Researcher: The target is diphthamide biosynthesis protein 3 from Dikarya.

Target sequence: MPVSYYDEIELEDMSYDEEKDLFHYPCPCGDRFEITRSQLKDAEDVARCPSCSLIIRVVFDPIDFEDDDEPPRNTVDTSSNSVVAAAA

Starting nanobody sequence: QVQLVESGGGLVQPGGSLRLSCAASGSDSSFLAAGWYRQAPGKQRELVAHIYDNGGADYADSVKGRFTISRDNAKNTVYLQMNSLKPEDTAVYYCNERRVEPSHYHHGYYEVYESWGQGTQVTVSS

Predicted structure:
């Protein structure tokens, strides 16, 4: 079933809110569309306005949200210290 | 297209109250947001109050605590209750609505349009 959008917006054209860890874009209702970093990592591409029912499609490259660049921390489990050598 | 008609303006003494109405007609589009703006002679139009589809509202600092914006969905009407009126509230008051309807061109997309009323005069004077 097709989803009805107000617009389609590149993620790079959205603003970032550090406190809430989300991207946002002006909504024609006067509030803003919001999509969290966590939602983008889950491959969600819909930003929603908290004050109205409008949505936008967010265009982004999913590779920008892959975790491959983060070094593994030596975990609390008893795994070997060689994992620590990946980052640091 | 929606047509907006303001009413409820008039002459009132300082400290008095007025209730402005903005009735929407002529469209089956869905409500998105509304606002009241005012313009005094020689000044720029300024936002007075704004109401969202979810019922939240924002106000200009100069009217906080004195004015209340509200909406009656059944009557398709937006109100501005103005209490403790001051001479500096004298202006033409305009309602503005933003509405949404499905796009004729792009299935799965909405279009948003903005409509303005013609204005109602509010005069606060002794």
């Amino acid at each position: 079933m097709p989803v009805s959008y107000y617009d389609e917006i590149e993620l790079e054209d959205m603003s970032y809110d550090e406190e809430k860890d989300l991207f946002h874009y002006p909504c024609p209702c006067g509030d803003r569309f919001e999509i969290t970093r966590s939602q983008l990592k889950d491959a969600e591409d819909v930003a929603r306005c908290p004050s109205c029912s409008l949505i936008i499609r967010v265009v982004f490259d999913p590779i920008d949200f892959e975790d491959d660049d983060e070094p593994p921390r030596n975990t609390v489990d008893t795994s070997s210290n060689s994992v620590v050598a990946a980052a640091a | 297209q929606v047509q907006l008609v303001e009413s409820g303006g008039g002459l009132v003494q300082p400290g008095g109250s007025l209730r402005l109405s903005c009735a929407a007609s002529g469209s089956d589009s869905s409500f998105l947001a509304a606002g009241w703006y005012r313009q005094a002679p020689g000044k720029q139009r300024e936002l007075v109050a704004h109401i969202y589809d979810n019922g939240g509202a924002d106000y200009a600092d100069s009217v906080k605590g004195r004015f209340t914006i509200s909406r009656d969905n059944a009557k398709n009407t937006v109100y501005l209750q103005m209490n403790s009126l001051k001479p500096e509230d004298t202006a033409v008051y305009y309602c503005n609505e933003r509405r949404v309807e499905p796009s004729h061109y792009h299935h799965g997309y909405y279009e948003v349009y903005e409509s303005w009323g013609q204005g109602t005069q509010v005069t606060v004077s002794s």

Modeller: All structures and binding effects here are computed predictions, with no experimental measurements behind them.

Researcher: Numbering sequentially along each chain, what does L to H at position 32 in the binder's CDR1 do?

Modeller: That mutant comes out far behind in the prediction, so the starting sequence remains the working design. L32 nestles against the target's P28, C29, C52 and L54, whereas the histidine version cannot be placed reliably. A polar ring probably suits this largely nonpolar patch poorly.

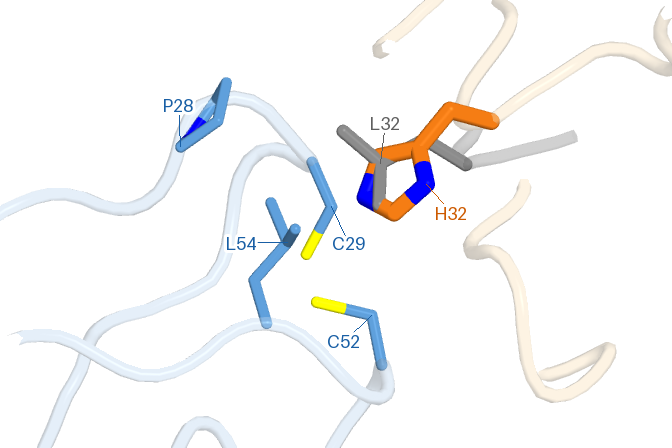
L to H at position 32, with the old side chain gray, the new one orange, and target P28, C29, C52 and L54 blue. Here and below, any dashes link polar atoms that lie close in one sampled model; the description keeps to bonds found in a majority of the models.

Researcher: What about Y to N at position 52, in CDR2?

Modeller: The prediction puts it far behind. The tyrosine lies across target C29, G30, D31 and S51, and with asparagine no dependable complex emerges. The smaller side chain presumably cannot cover the surface that the ring does.

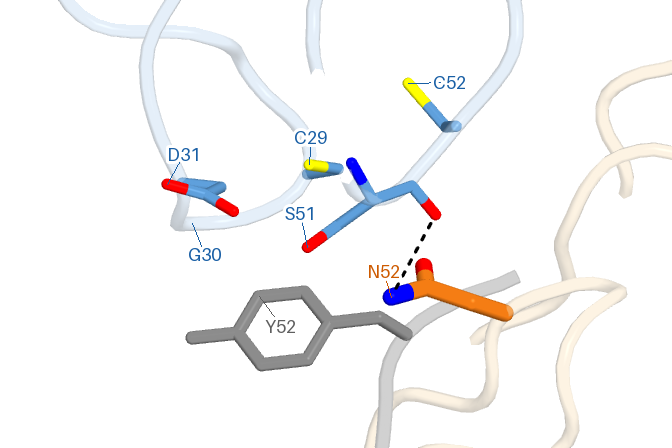
Y to N at position 52, beside target C29, G30, D31, S51 and C52.

Researcher: And G to H at position 108, in CDR3?

Modeller: It comes out about level and is not kept. Either residue forms a backbone hydrogen bond with target Y5, which needs no particular side chain. Histidine also touches target P2, without evident benefit.

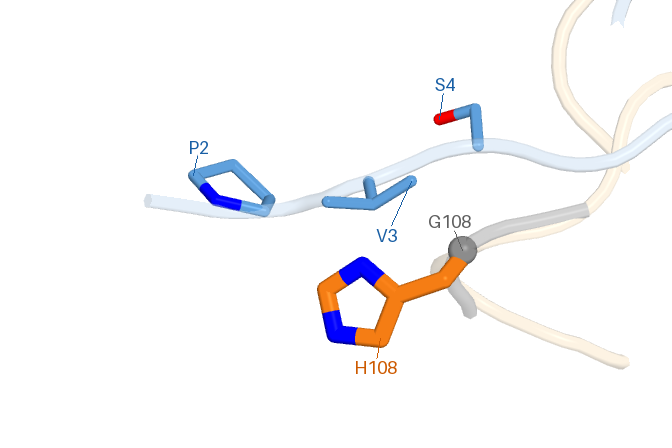
G to H at position 108, near target P2, V3 and S4.

Researcher: Suppose G to H at position 108 comes with R to Q at position 98, also in CDR3.

Modeller: That pair falls behind in the prediction. The binder's R98 hydrogen-bonds to the backbone of target P28, while the mutant's placement is uncertain. Since H108 alone makes little difference, glutamine is the likely cause, perhaps because it lacks arginine's reach.

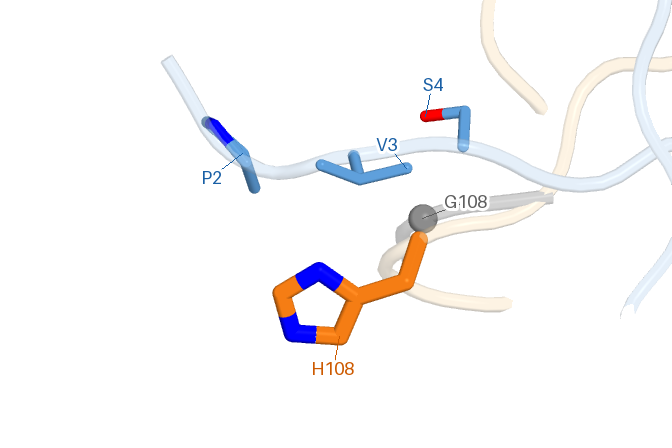
G to H at position 108 in the double mutant, with target P2, V3 and S4.

Researcher: How does V to T at position 112, in CDR3, fare?

Modeller: Roughly even with the working design, which keeps valine. Threonine has a similar branched shape and rests against the same target residues, Y6 and P28. The binder's L32 loses touch with target P28 and C29, at little apparent cost.

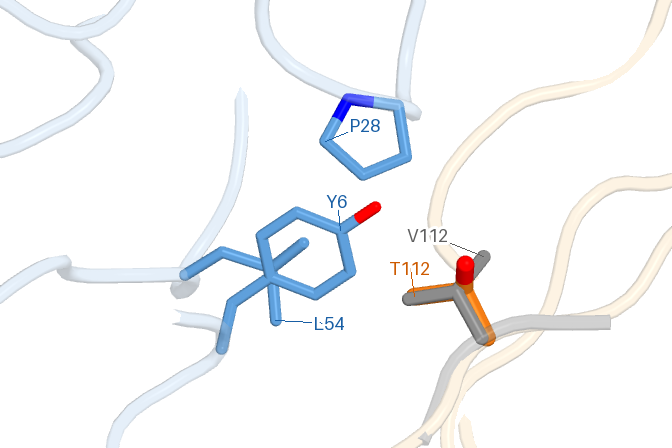
V to T at position 112, with target Y6, P28 and L54.

Researcher: What about N to D at position 54 with Y to L at position 110?

Modeller: This mutant lands far behind, with no trustworthy arrangement on the target. In CDR2, N54 hydrogen-bonds to the backbone of target P50 and S51. In CDR3, Y110 leans on target S4 and pairs its backbone with that of Y5. Aspartate lacks asparagine's side-chain hydrogen-bond donor, which could matter, but either replacement might be responsible.

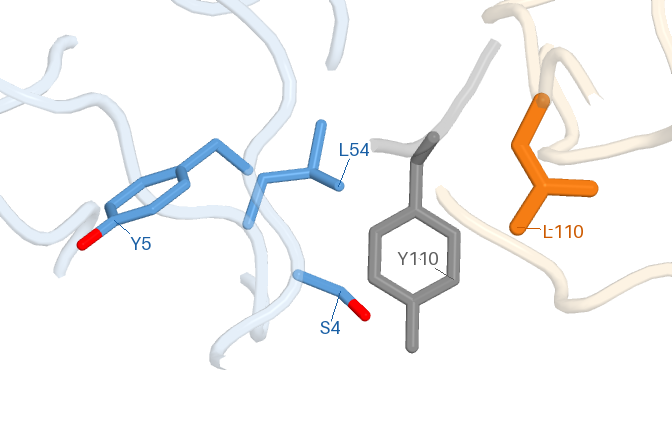
Y to L at position 110, overlaid on the earlier design's pose, near target S4, Y5 and L54.

Researcher: Within CDR2, how about D to T at position 53 and N to W at position 54?

Modeller: Together they come out far behind in the prediction. The binder's D53 touches target C52, beside the backbone bonds made by N54, and the mutant's contacts are unresolved. Tryptophan may crowd this closely fitted turn, though threonine's share is unknown.

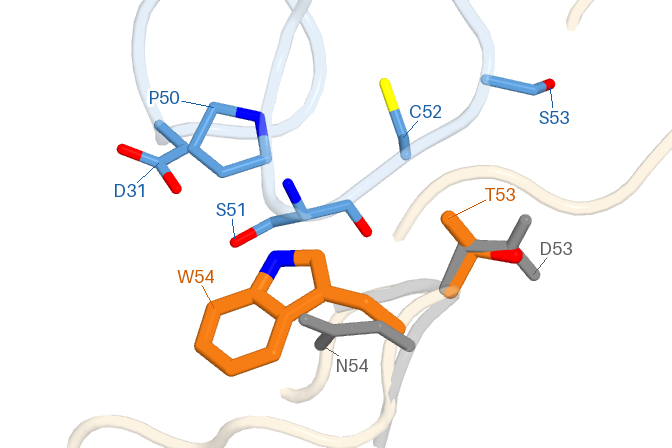
D to T at position 53 and N to W at position 54, overlaid on the earlier pose, with target D31 and P50 through S53.

Researcher: What happens with L to V at position 32?

Modeller: The prediction is about level, and leucine stays. Valine still meets target C29 and L54 but no longer reaches P28 or C52, while the binder's D53 gains a backbone bond with target S51. A smaller nonpolar residue seems tolerable where histidine is not.

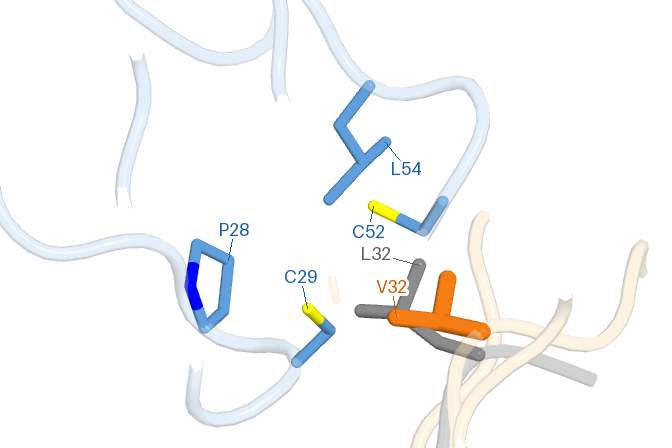
L to V at position 32, facing target P28, C29, C52 and L54.

Researcher: And L to V at position 32 together with Y to E at position 52?

Modeller: That comes out far behind, and its docking is unreliable. Valine alone is tolerated, which points to glutamate. It removes the ring that covers target C29 through D31 and may bring a negative charge close to the acidic D31.

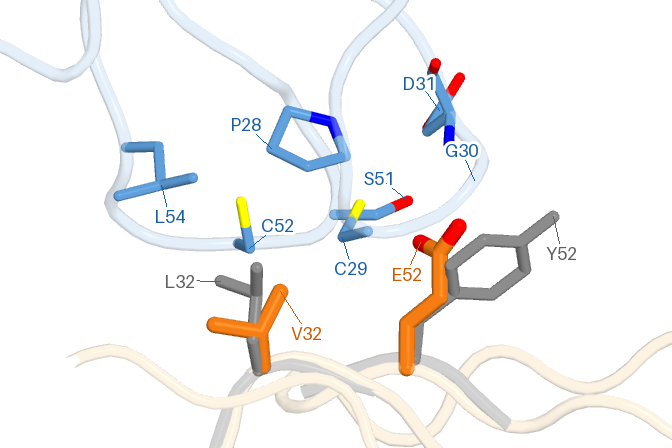
L to V at position 32 and Y to E at position 52, overlaid on the earlier pose, with target P28 through D31, S51, C52 and L54.

Researcher: What does R to L at position 98 do?

Modeller: It drops far behind in the prediction, leaving no clear binding geometry. Leucine's side chain cannot supply arginine's hydrogen bond to the backbone of target P28. Taken with the glutamine mutant, this suggests that a long donor suits the position.

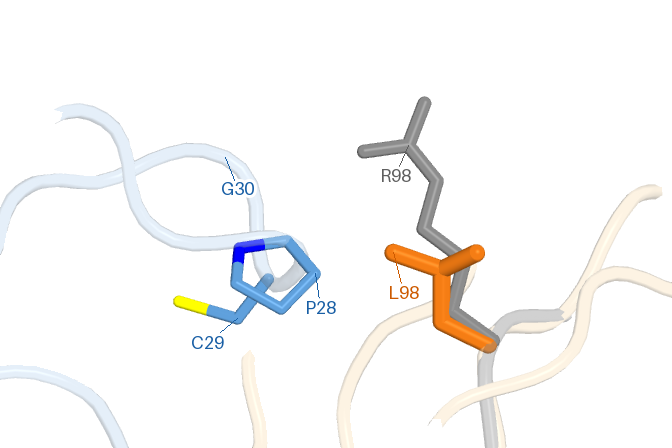
R to L at position 98, overlaid on the earlier pose, beside target P28, C29 and G30.

Researcher: How about L to E at position 32 plus N to D at position 54?

Modeller: The pair ends up far behind and cannot be positioned with confidence. One replacement brings charge to the nonpolar patch around target P28 and L54, and the other removes a donor near target P50. Both are plausible liabilities, and this mutant cannot separate them.

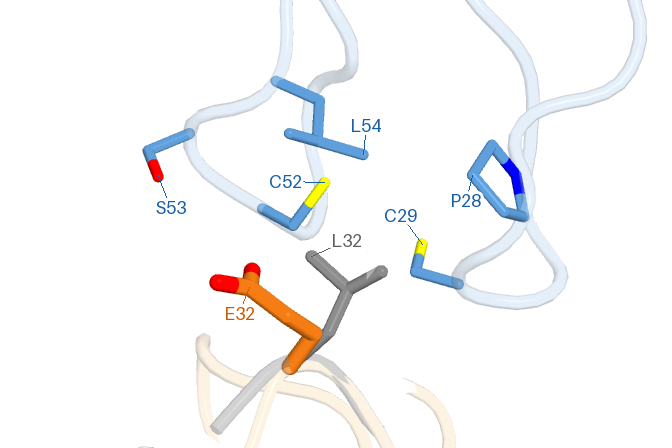
L to E at position 32, overlaid on the earlier pose, with target P28, C29, C52, S53 and L54.

Researcher: And D to E at position 53?

Modeller: It comes out far ahead in the prediction and becomes the working design. Glutamate keeps aspartate's contact with target C52 and adds hydrogen bonds to the backbone and side chain of target S53. The charge is unchanged, so the gain probably comes from the extra methylene bringing the carboxylate within reach of that serine.

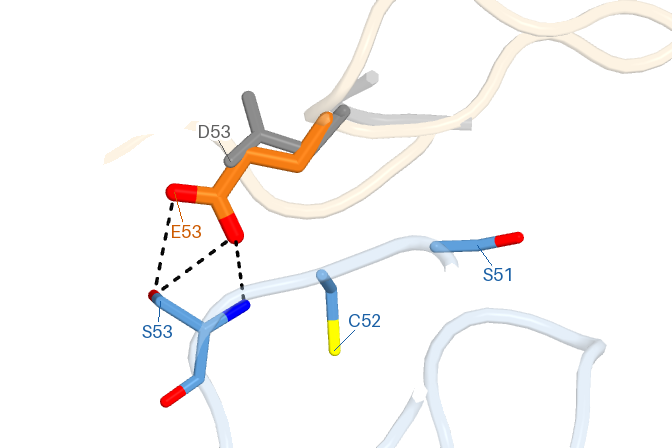
D to E at position 53, beside target S51, C52 and S53.

Researcher: From there, what about E to D at position 53 with Y to P at position 109, in CDR3?

Modeller: That falls far behind the working design. Aspartate gives up the bonds to target S53, though it gains a backbone bond with S51. Where Y109 lies against target Y5 and D7, proline only grazes Y5 and Y6. The binder's G108 loses its bond to target Y5, and L32 slips off target P28 and C29. New contacts from binder Y110 to target Y5, Y6 and L54 do not compensate. Both replacements may contribute.

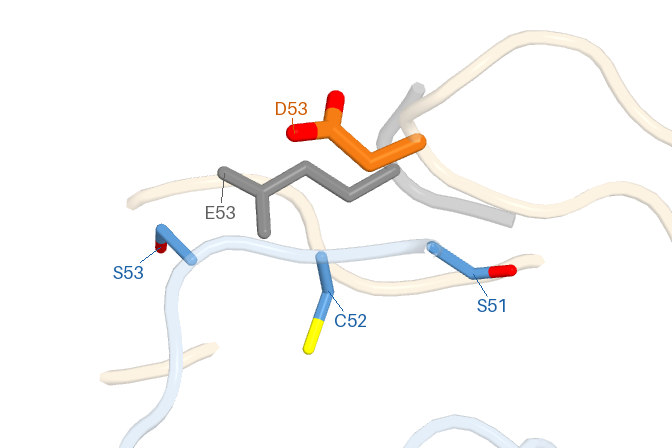
E to D at position 53, with target S51, C52 and S53.

Researcher: What of A to P at position 33, in CDR1, with Y to F at position 52?

Modeller: The prediction leaves this mutant far behind, without a credible complex. Both original residues touch target C29. Proline might distort the backbone beside the binder's L32, and phenylalanine removes a hydroxyl, but neither effect is isolated.

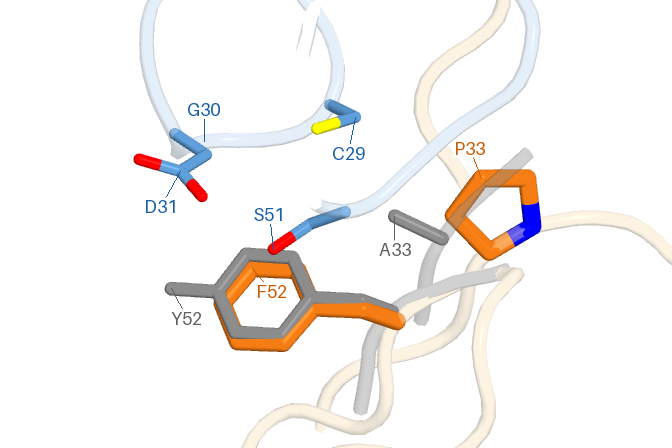
A to P at position 33 and Y to F at position 52, overlaid on the earlier pose, near target C29, G30, D31 and S51.

Researcher: And Y to V at position 52 with R to A at position 98?

Modeller: Far behind as well, with its position on the target unsettled. It removes both the ring over target C29 through D31 and the donor to target P28. That fits the losses from single replacements at these binder positions.

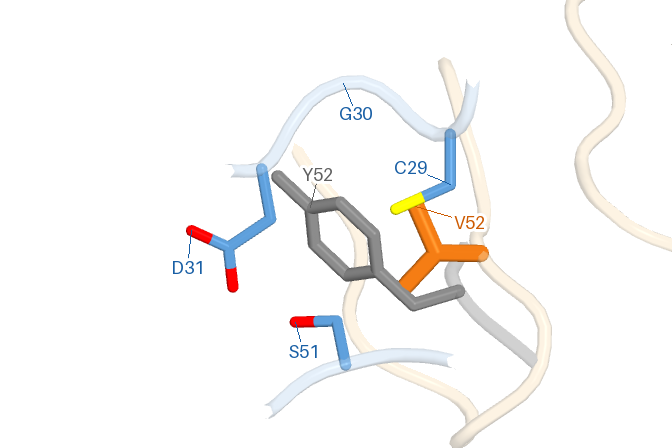
Y to V at position 52, with target C29, G30, D31 and S51.

Researcher: How do E to L at position 53 and Y to I at position 109 fare?

Modeller: They come out far behind, and no reliable contacts can be read. Leucine cannot reproduce glutamate's hydrogen bonds to target S53, and isoleucine offers no flat ring to target Y5 and D7. How the loss divides between them is unknown.

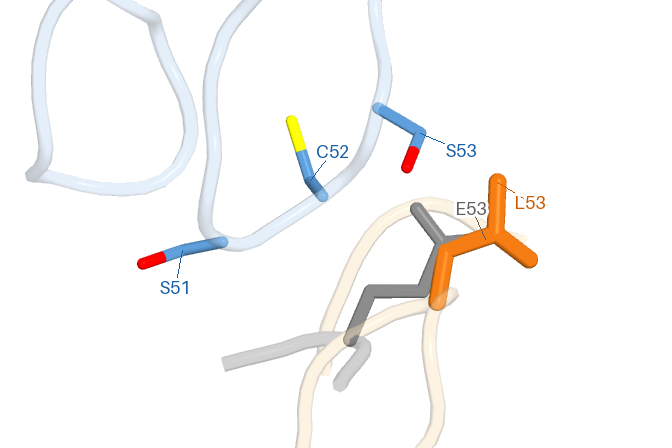
E to L at position 53, near target S51, C52 and S53.

Researcher: What about E to V at position 53 with Y to M at position 110?

Modeller: This pair also trails far behind in the prediction, with an uncertain fit. Valine lacks the carboxylate that engages target S53, which could explain the result, but methionine also changes the side chain lying against target S4.

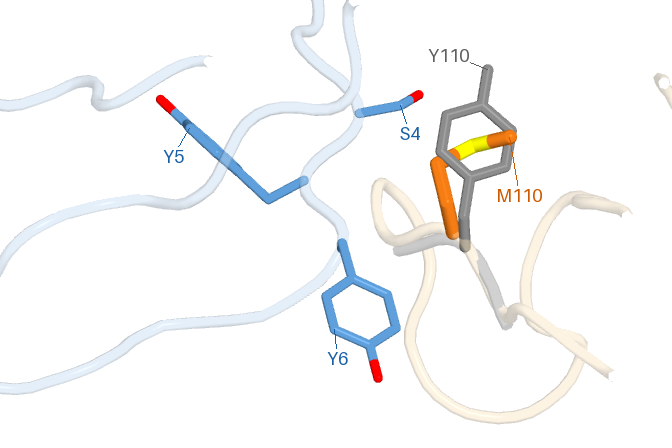
Y to M at position 110, beside target S4, Y5 and Y6.

Researcher: And Y to F at position 109 with Y to S at position 110?

Modeller: That mutant comes out ahead, and both replacements join E53 in the working design. F109 keeps the contacts with target Y5 and D7 and adds Y6 and E8. S110 retains the backbone bond to target Y5 and hydrogen-bonds with the side chain and backbone of target S4, where tyrosine simply rests against it. The binder's G108 loses its bond to target Y5. A small hydroxyl side chain may let the loop settle closer, but the credit belongs to the pair.

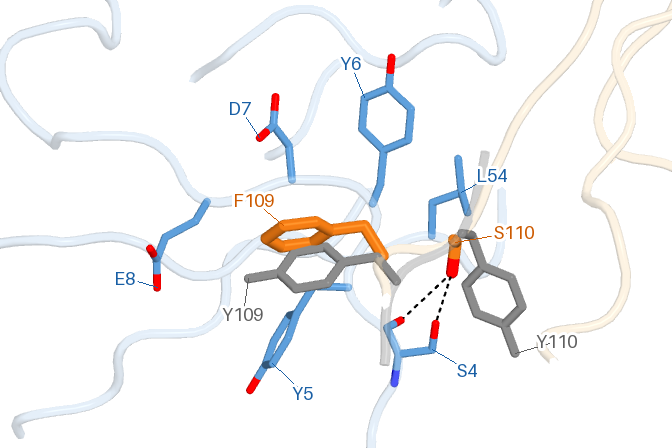
Y to F at position 109 and Y to S at position 110, with target S4 through E8 and L54.

Researcher: What does Y to F at position 52 do alongside V to L at position 112?

Modeller: The mutant comes out behind in the prediction and is not kept. F52 touches the same target residues as tyrosine, while L112 keeps target P28 but loses Y6. The binder's G108 regains its bond to target Y5. Leucine's shape may fit less well, though a cost from the missing hydroxyl cannot be excluded.

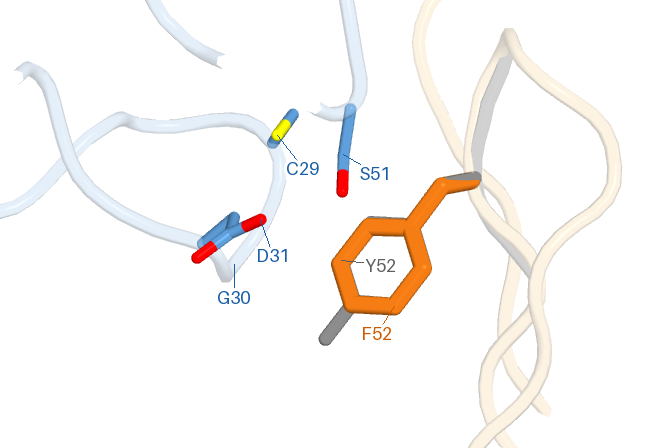
Y to F at position 52, with the old binder overlaid on the new pose, beside target C29, G30, D31 and S51.

Researcher: Which design is best overall?

Modeller: The one carrying D to E at position 53, Y to F at position 109 and Y to S at position 110. It comes out far ahead of the start, with a confidently predicted interface.

Final sequence: QVQLVESGGGLVQPGGSLRLSCAASGSDSSFLAAGWYRQAPGKQRELVAHIYENGGADYADSVKGRFTISRDNAKNTVYLQMNSLKPEDTAVYYCNERRVEPSHYHHGFSEVYESWGQGTQVTVSS

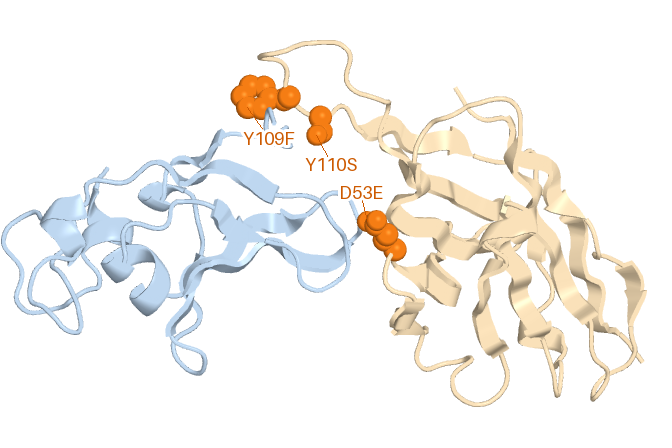
The whole final complex, with the target pale blue, the binder pale orange, and side chains that differ from the start as orange spheres.

Researcher: So what does this target want from a binder?

Modeller: Against the target's loops around C29 and C52, the predictions favor a nonpolar leucine or valine at binder position 32, an aromatic ring at 52, and a long donor, arginine, at 98. Glutamate at 53, reaching target S53, is the clearest single gain. The binder's A33, H50 and N54 complete this surface, although none is varied alone.

Along the target's S4 through E8, they favor phenylalanine at binder position 109 paired with a small, hydrogen-bonding serine at 110, plus a compact branched residue, valine or threonine, at 112.

They argue against polar residues at binder position 32, losing the ring at 52, and shortening the side chain at 98. Nonpolar residues at 53, aspartate or tryptophan at 54, and proline at 33 or 109 also look unfavorable, though that evidence comes only from combined replacements.